Mutating a nanobody against a TIGR04255 family protein

The target was a TIGR04255 family protein from the Terrabacteria group, possibly a single domain of it: MGRTYTHPPIVEAVCEFRLSPETQWDLAIPGLLYETLRDRFPHRESRLLPELGIEQSQEGIRQEIRTSERILFFAEDRRMFIQVGPRLIAVNCLKPYPTWTQFKPIIAQTWQSLINTVVVKGIDRIGLRYINQINLA

The starting binder was a 119-residue nanobody: QVQLVESGGGLVQAGGTLKLSCAASGSISSFNELAWYRQAPGKQRELVASIIFDFLTSYADSVKGRFTISKDNAENTLYLRMNSLKPEDTAVYYCKASLSSGSGSLTYWGQGTQVTVSS

Co-folded model of the target and the binder:
């Protein structure tokens, strides 16, 4: 049996891809992505979302706050959704959070849809965020 | 504090094969992205191939079917096998590794290895 303290539960499940500025991205791309993802994510919404980025490199710390319009594709249960912005796509899941085995195929589908739709010239950031919470009795 | 060192470049005739290696000074199994980029003289550095989260791959259209990215976690080495080389593949090839931690990211680049494909 595995140890009960080695794998804390995931509080937030987000996988984010931010593409380099050289990647050509126009207003048609969210619609093209929707057509490839709509079987699983049929419900669309537009939202204005704030974004805080903190980047640490050997050159120092960068902090960026900005607001961008996102198009969201929700699954029927509205727990899972895809965010699409300029040169940005993310897979998100609300509670109850998936295991990695459940999350991984969705990330793969989303990535495949992206590379079939956009000529990716480079990737500026790849994020995988799990907000862990110690939940042991 | 990870260093990446590319090797395996050189001069090759068109149609030939090369295998590039990128040796890391630390574990590569923790990186979110491992990739090869290239830069020809007077051109922008461009993505050639990537491995993301150990299960997602992509290739530039110009190399698809000819190049294969792979890695060996035990040897901490990233590879690029290049088959059916063309003069247009002539460039300096760079290894990239990146890691996301919370809201931040760290990116490491190698110094590059020259690949020259003669016609």
């Amino acid at each position: 049996m595995g140890r009960t303290y080695t794998h804390p539960p995931i509080v937030e499940a987000v996988c984010e891809f931010r593409l380099s500025p050289e990647t050509q991205w126009d207003l048609a791309i969210p619609g093209l992505l929707y057509e490839t993802l709509r079987d699983r994510f049929p419900h669309r919404e537009s939202r204005l979302l704030p974004e805080l980025g903190i980047e640490q490199s050997q050159e120092g710390i960068r902090q960026e706050i900005r607001t961008s319009e996102r198009i969201l594709f929700f699954a029927e249960d509205r727990r899972m959704f895809i965010q699409v912005g300029p040169r940005l796509i993310a897979v998100n899941c609300l509670k109850p959070y998936p295991t990695w085995t459940q999350f991984k195929p969705i990330i793969a589908q989303t990535w495949q849809s992206l590379i079939n739709t956009v000529v990716v010239k480079g990737i500026d950031r790849i994020g995988l965020r799990y907000i862990n919470q110690i939940n042991l009795a | 504090q990870v260093q990446l060192v590319e090797s395996g470049g050189g001069l090759v005739q068109a149609g030939g094969t090369l295998k590039l290696s990128c040796a890391a000074s630390g574990s590569i199994s923790s990186f979110n992205e491992l990739a090869w980029y290239r830069q020809a003289p007077g051109k922008q550095r461009e993505l050639v191939a990537s491995i993301i989260f150990d299960f997602l791959t992509s290739y530039a259209d110009s190399v698809k079917g000819r190049f294969t990215i792979s890695k060996d976690n035990a040897e901490n080495t990233l590879y690029l096998r290049m088959n059916s080389l063309k003069p247009e593949d002539t460039a300096v090839y760079y290894c990239k590794a990146s890691l996301s931690s919370g809201s931040g990211s760290l990116t490491y680049w190698g110094q590059g290895t020259q690949v020259t494909v003669s016609s």

The target's site comprised helical residues (Trp100, Lys104, Ile107, Ala108, Trp111, Ile115), strand residues (Cys15, Phe17, Asp124 to Ile126, Leu128, Arg129) and a loop from Val120 to Ile123. The nanobody began with CDR2 against the helical and strand side chains, and CDR3 hydrogen-bonded to the target's backbone. Numbering runs sequentially along each chain, with no antibody scheme, and all mutations were in the binder. Every structure and binding effect here was predicted by computation, not measured.

Round 1. With Phe53Ser and Phe55Leu, predicted association with the target seemed to deteriorate sharply. In CDR2, Phe53 had rested on target Cys15, Phe17, Ile126 and Leu128, and Phe55 on target Trp100, Lys104, Ile107 and Ala108. The variant could not be placed reliably, perhaps because both rings gave way to side chains covering less nonpolar surface.

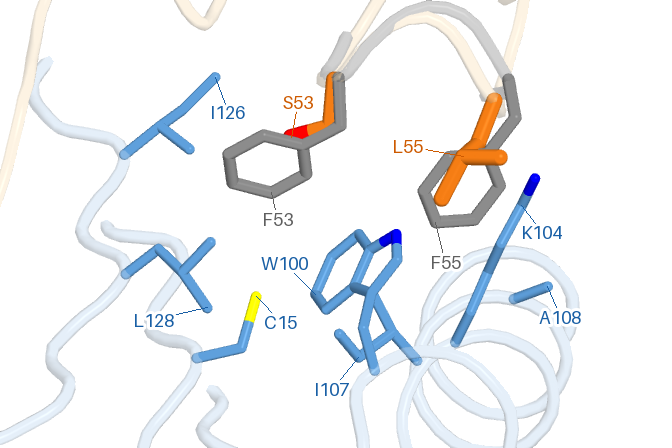
Phe53Ser and Phe55Leu on the earlier pose near target Cys15, Trp100 and Leu128, with old side chains gray, new ones orange and target residues blue. The close-ups each come from a single predicted structure, whose polar contacts are dashed; the description keeps to bonds found in a majority of the models.

Round 2. Per the model, Ile52Leu, Phe55Leu, Leu56Glu and Tyr108Trp probably impaired recognition severely. No dependable pose emerged. CDR2's Ile52 and Leu56 had both touched target Phe17 and Trp111, an unwelcoming place for glutamate's charge, while CDR3's Tyr108 had no stable contact. The four effects could not be separated.

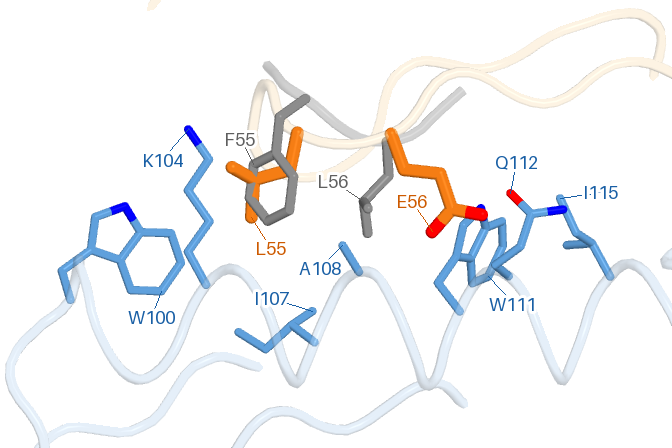
Phe55Leu and Leu56Glu on the earlier pose, near target Trp100, Ala108 and Trp111.

Round 3. Phe53Tyr and Leu56Asp presumably made the binder far inferior to the current lead in predicted binding. It docked differently: Tyr53 hydrogen-bonded to target Glu12 and Gln83, and Asp56 lay against target Leu94. A hydroxyl and a carboxylate are costly to bury without partners, which may have disfavored the original hydrophobic patch.

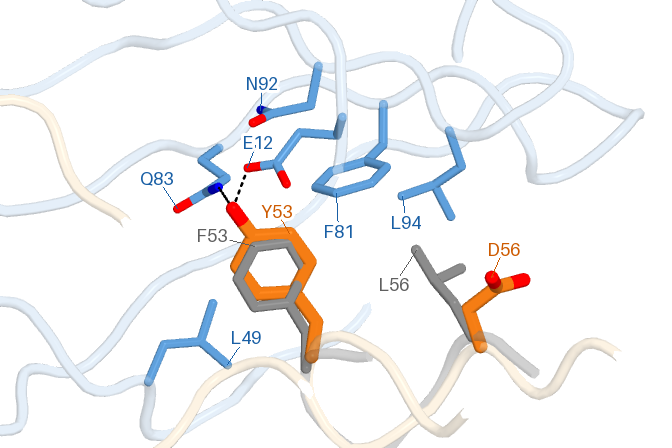
Phe53Tyr and Leu56Asp near target Glu12, Gln83 and Leu94, with the old binder laid onto the new pose.

Round 4. Gly102Asn and Gly104Leu likely made the nanobody a much looser binder in the model. Neither CDR3 glycine had held a steady contact, so lost contacts did not explain why the variant found no convincing placement.

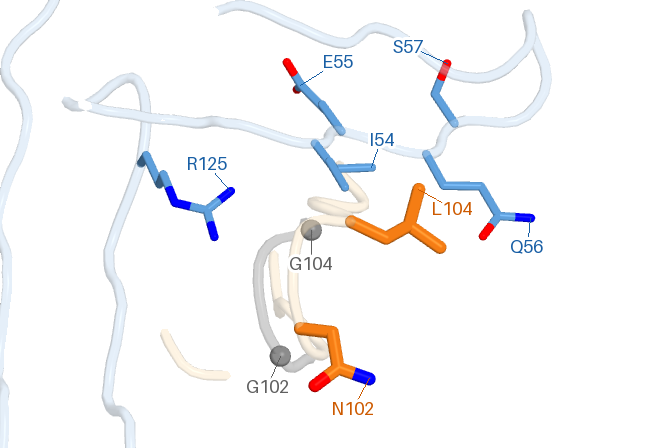
Gly102Asn and Gly104Leu on the earlier pose, near target Ile54, Gln56 and Arg125.

Round 5. Once Ser58Asn and Ser103Tyr were in the sequence, predicted affinity was much lower, and the pose was uncertain. CDR2's Ser58 had only grazed target Trp111 and Ile115, and CDR3's Ser103 target Arg125. The bulky tyrosine may have crowded the loop, but it was not tested alone.

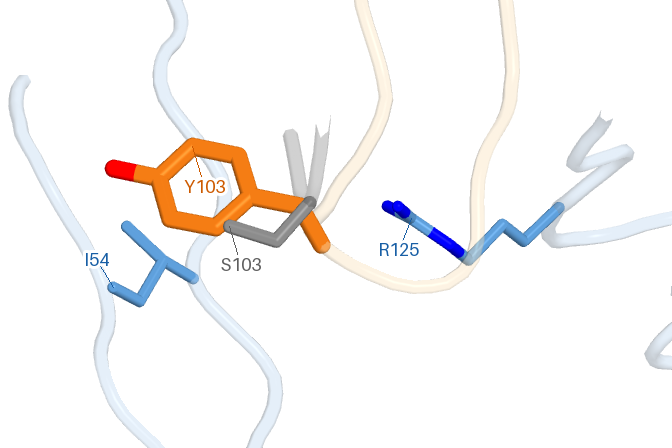
Ser103Tyr on the earlier pose, near target Ile54 and Arg125.

Round 6. With Glu33Tyr, Ile52Val, Phe53Gly and Ser100Asp, modelled association seemed to deteriorate greatly, leaving no trustworthy pose. All four positions had touched target Ile126, including CDR1's Glu33 and, through a hydrogen bond to its backbone, CDR3's Ser100. Deleting the ring at 53, or putting a negative charge beside a backbone carbonyl, could have been responsible.

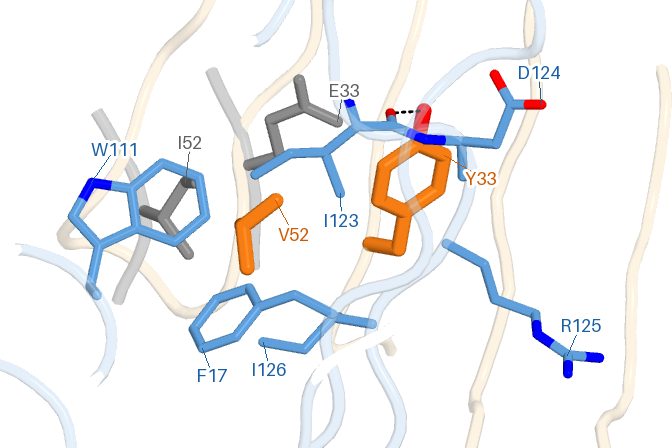
Ile52Val and Glu33Tyr near target Phe17, Trp111, Ile123 and Ile126.

Round 7. Per the model, Gly104Arg and Tyr108Phe probably left recognition intact. Arg104 merely brushed target Arg125, and Phe108, like the tyrosine, made no lasting contact. Position 104 could apparently hold a long side chain, but neither mutation was kept.

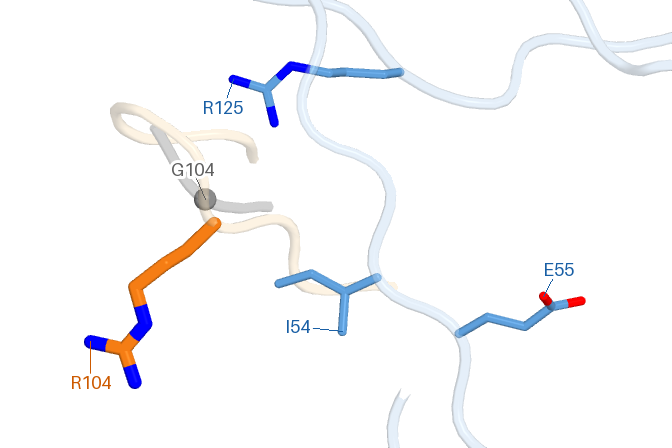
Gly104Arg near target Ile54, Glu55 and Arg125.

Round 8. In predicted binding, Ile52Val and Ser105Thr presumably made the binder superior to the current lead. Val52 kept target Trp111 and Ile126 but lost Phe17. In CDR3, Thr105 hydrogen-bonded to the backbone of target Asp124, where serine had made no steady contact. Threonine's branching may have steadied the loop, though neither mutation was isolated. Both were carried forward.

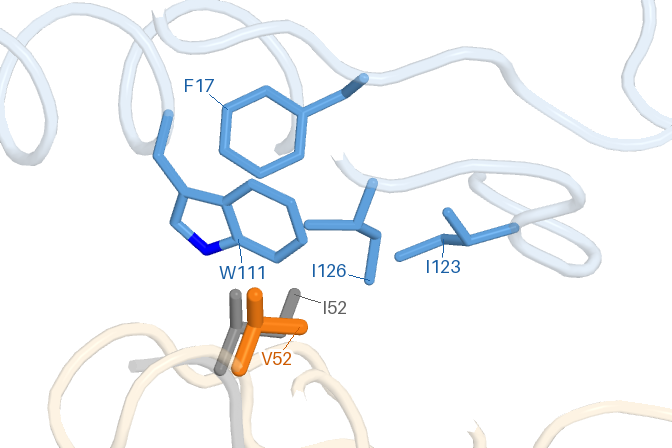
Ile52Val near target Phe17, Trp111 and Ile126.

Round 9. Phe53Gln, Leu56Trp, Ser58Gly and Ser101Gly likely produced a far looser binder in the model, with no reliable pose. Glutamine put a polar group on a nonpolar patch, and tryptophan added bulk where Leu56 had fitted among target Phe17, Ile107, Ala108 and Trp111. The glycines replaced Ser58, which touched target Trp111, and Ser101, which had a backbone hydrogen bond with target Arg125. Any of these might have contributed.

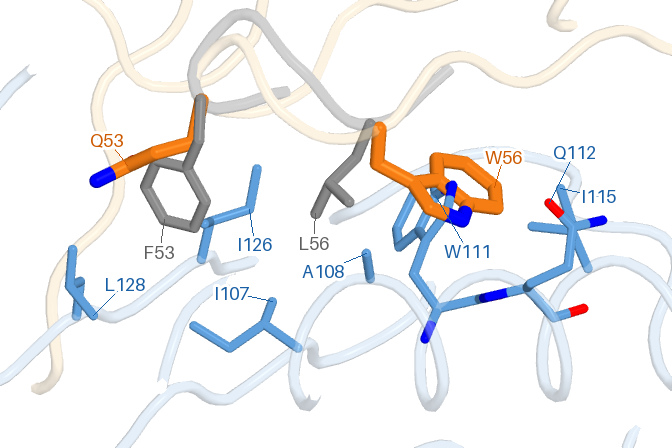
Phe53Gln and Leu56Trp on the earlier pose, near target Trp111, Ile126 and Leu128.

Round 10. Once Phe55Leu and Ser101Gly were introduced, computed affinity was much lower, and again no pose was credible. Leucine lacks the broad face that Phe55 had laid against the target's helix, and glycine may have loosened CDR3 near target Arg125. Both had appeared only in losing combinations, so the blame stayed unassigned.

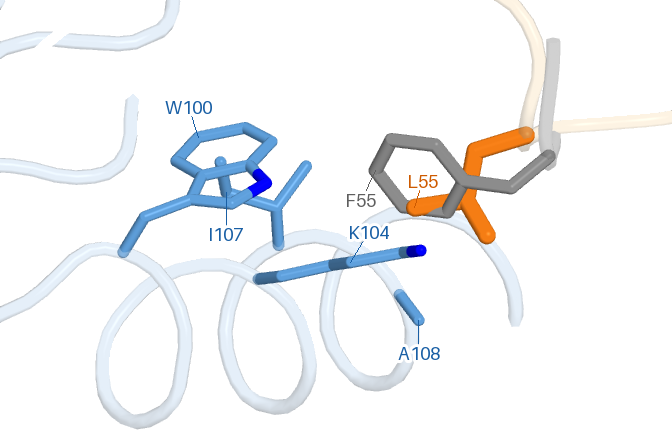
Phe55Leu on the earlier pose, near target Trp100, Lys104, Ile107 and Ala108.

Round 11. With Leu56Ile and Ser101Thr, predicted association seemed to deteriorate markedly. In a different pose, Ile56 kept target Phe17 and Trp111 but lost Ile107 and Ala108. Thr101 skimmed target Leu128 instead of bonding to Arg125. Isoleucine branches closer to the backbone than leucine, so shape may have mattered at 56 as well as hydrophobicity.

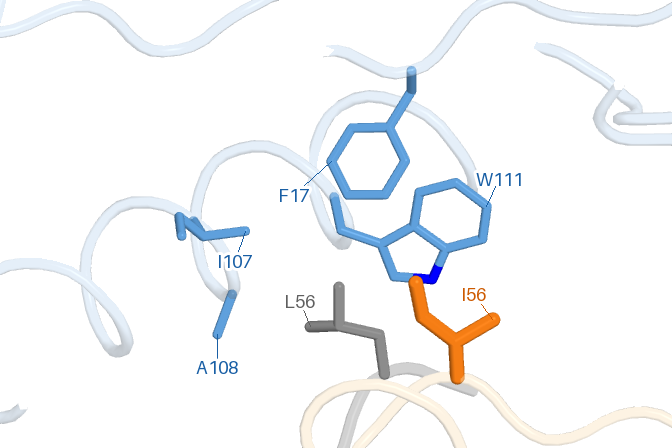
Leu56Ile near target Phe17, Ile107, Ala108 and Trp111.

Round 12. Per the model, Phe55Trp and Leu56Phe probably impaired recognition badly. Both stayed hydrophobic, yet the binder could not be confidently positioned. The original pair had shared target Ile107 and Ala108, and two larger neighbors may have overfilled that stretch of helix.

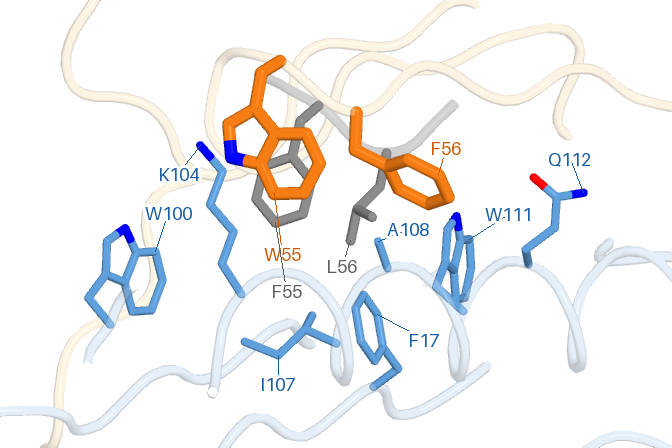
Phe55Trp and Leu56Phe near target Trp100, Ala108 and Trp111.

Round 13. Phe55Glu and Gly104Gln presumably left the binder inferior to the current lead in predicted binding. Glu55 formed a salt bridge with target Lys104 but gave up Trp100, Ile107 and Ala108, while Gln104 just reached target Gln56 and Arg125. The pose shifted, bringing framework Tyr37 onto the target's loop and taking Leu56 off target Phe17. The ion pair apparently did not repay the lost packing.

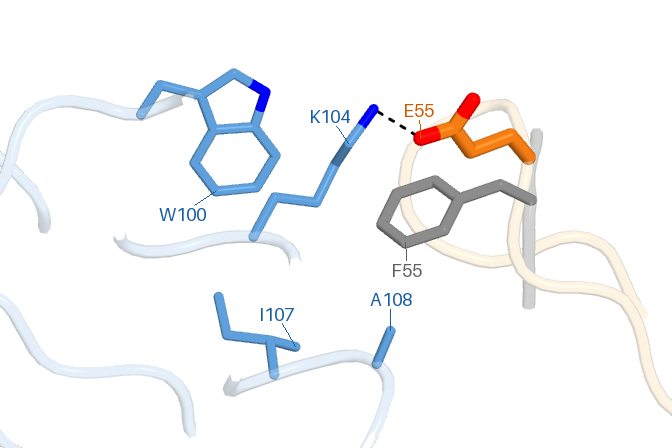
Phe55Glu near target Trp100, Lys104, Ile107 and Ala108.

Round 14. Glu33Tyr and Gly102Glu likely made the nanobody a tighter binder in the model. Glu33 had by then touched only target Ile123, whereas Tyr33 covered Ile126 too, a contact that binder Asn32 lost. Glu102 gained a salt bridge with target Arg129 and a backbone hydrogen bond with Arg125, despite approaching the like-charged Glu16. Binder Ser101 also paired backbones with target Ile126. Either the ring or the charge could have helped, and both were kept.

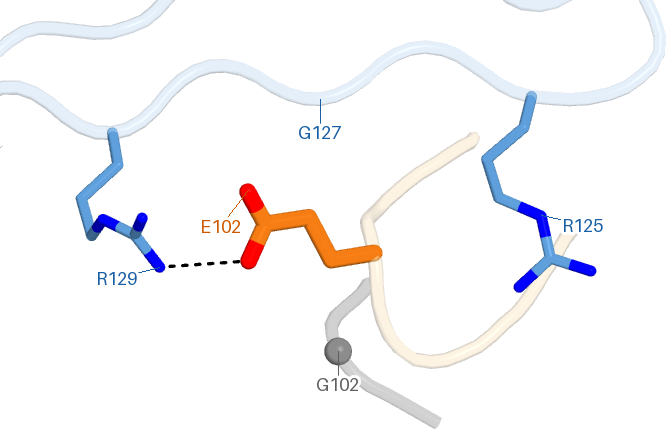
Gly102Glu near target Arg125, Gly127 and Arg129.

Round 15. Once Ser50Met, Leu56Trp, Ser101Trp and Gly104Trp were in place, predicted affinity was far lower. CDR2's Met50 pressed on target Trp111, which serine had only grazed; Trp56 kept leucine's partners; and Trp104 reached target Ile54. But Trp101 traded the backbone bond with target Ile126 for contact with Gln133. As the pose shifted, Val52, Phe53 and Phe55 lost target Trp111, Phe17 and Ala108, respectively, suggesting that the added bulk displaced CDR2.

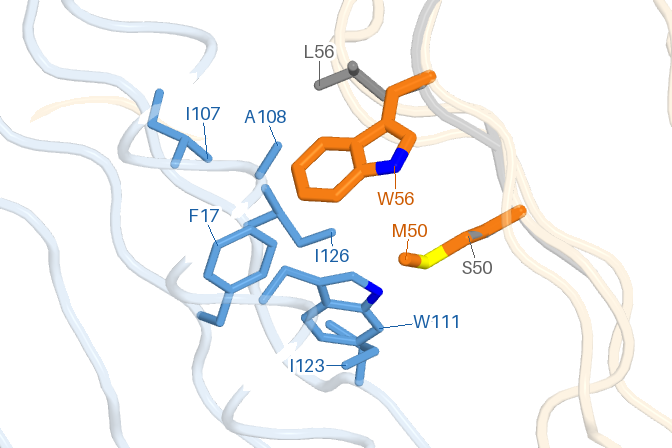
Leu56Trp and Ser50Met near target Phe17 and Trp111, with the old binder laid onto the new pose.

Round 16. With Phe53Leu, Ser58Asn, Leu99Arg and Ser101Thr, predicted association seemed to improve, and all four were retained. Leu53 lost target Cys15 but kept Phe17, Ile126 and Leu128, and Val52 regained Phe17. Asn58 settled against target Ile115. Thr101 made a backbone hydrogen bond with target Arg125 in place of serine's with Ile126, while CDR3's position 99 stayed without steady contact. No mutation could be credited alone, but Ser58Asn and Ser101Thr, both from earlier losing variants, were evidently tolerable here.

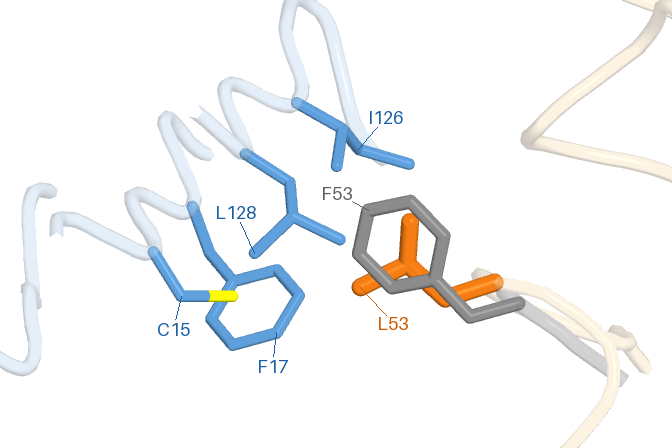
Phe53Leu near target Cys15, Phe17, Ile126 and Leu128.

This design was the best overall, with a confidently modelled interface and far better predicted binding than the start. It carried Glu33Tyr, Ile52Val, Phe53Leu, Ser58Asn, Leu99Arg, Ser101Thr, Gly102Glu and Ser105Thr: QVQLVESGGGLVQAGGTLKLSCAASGSISSFNYLAWYRQAPGKQRELVASIVLDFLTNYADSVKGRFTISKDNAENTLYLRMNSLKPEDTAVYYCKASRSTESGTLTYWGQGTQVTVSS

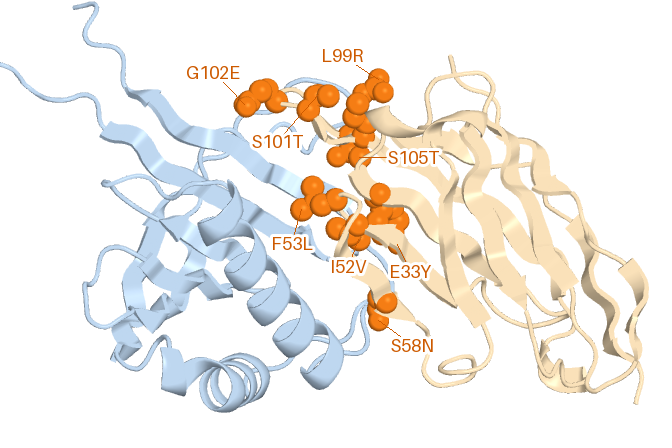
The final complex, with the target pale blue, the binder pale orange and side chains differing from the start as orange spheres.

The predictions favored a closely fitted hydrophobic CDR2: valine at 52 against target Phe17, Trp111 and Ile126; leucine or phenylalanine at 53 against Phe17, Ile126 and Leu128; Phe55 against Trp100, Lys104 and Ile107; and Leu56 against Phe17, Ala108 and Trp111. The binder's Tyr33 extended this packing over target Ile123 and Ile126, with Thr57 and Asn58 meeting target Trp111 and Ile115.

In CDR3, they favored small hydroxyl-bearing residues at 100, 101 and 105, hydrogen-bonding along target Asp124 to Ile126. Glutamate at 102 accompanied a gain, although its salt bridge was not among the final design's main contacts.

The predictions argued against polar side chains or glycine at 53, glycine or tryptophan at 101, and replacing Phe55 or Leu56, where even hydrophobic substitutes appeared only in losing variants. Since mutations always came in groups, these preferences remained inferences.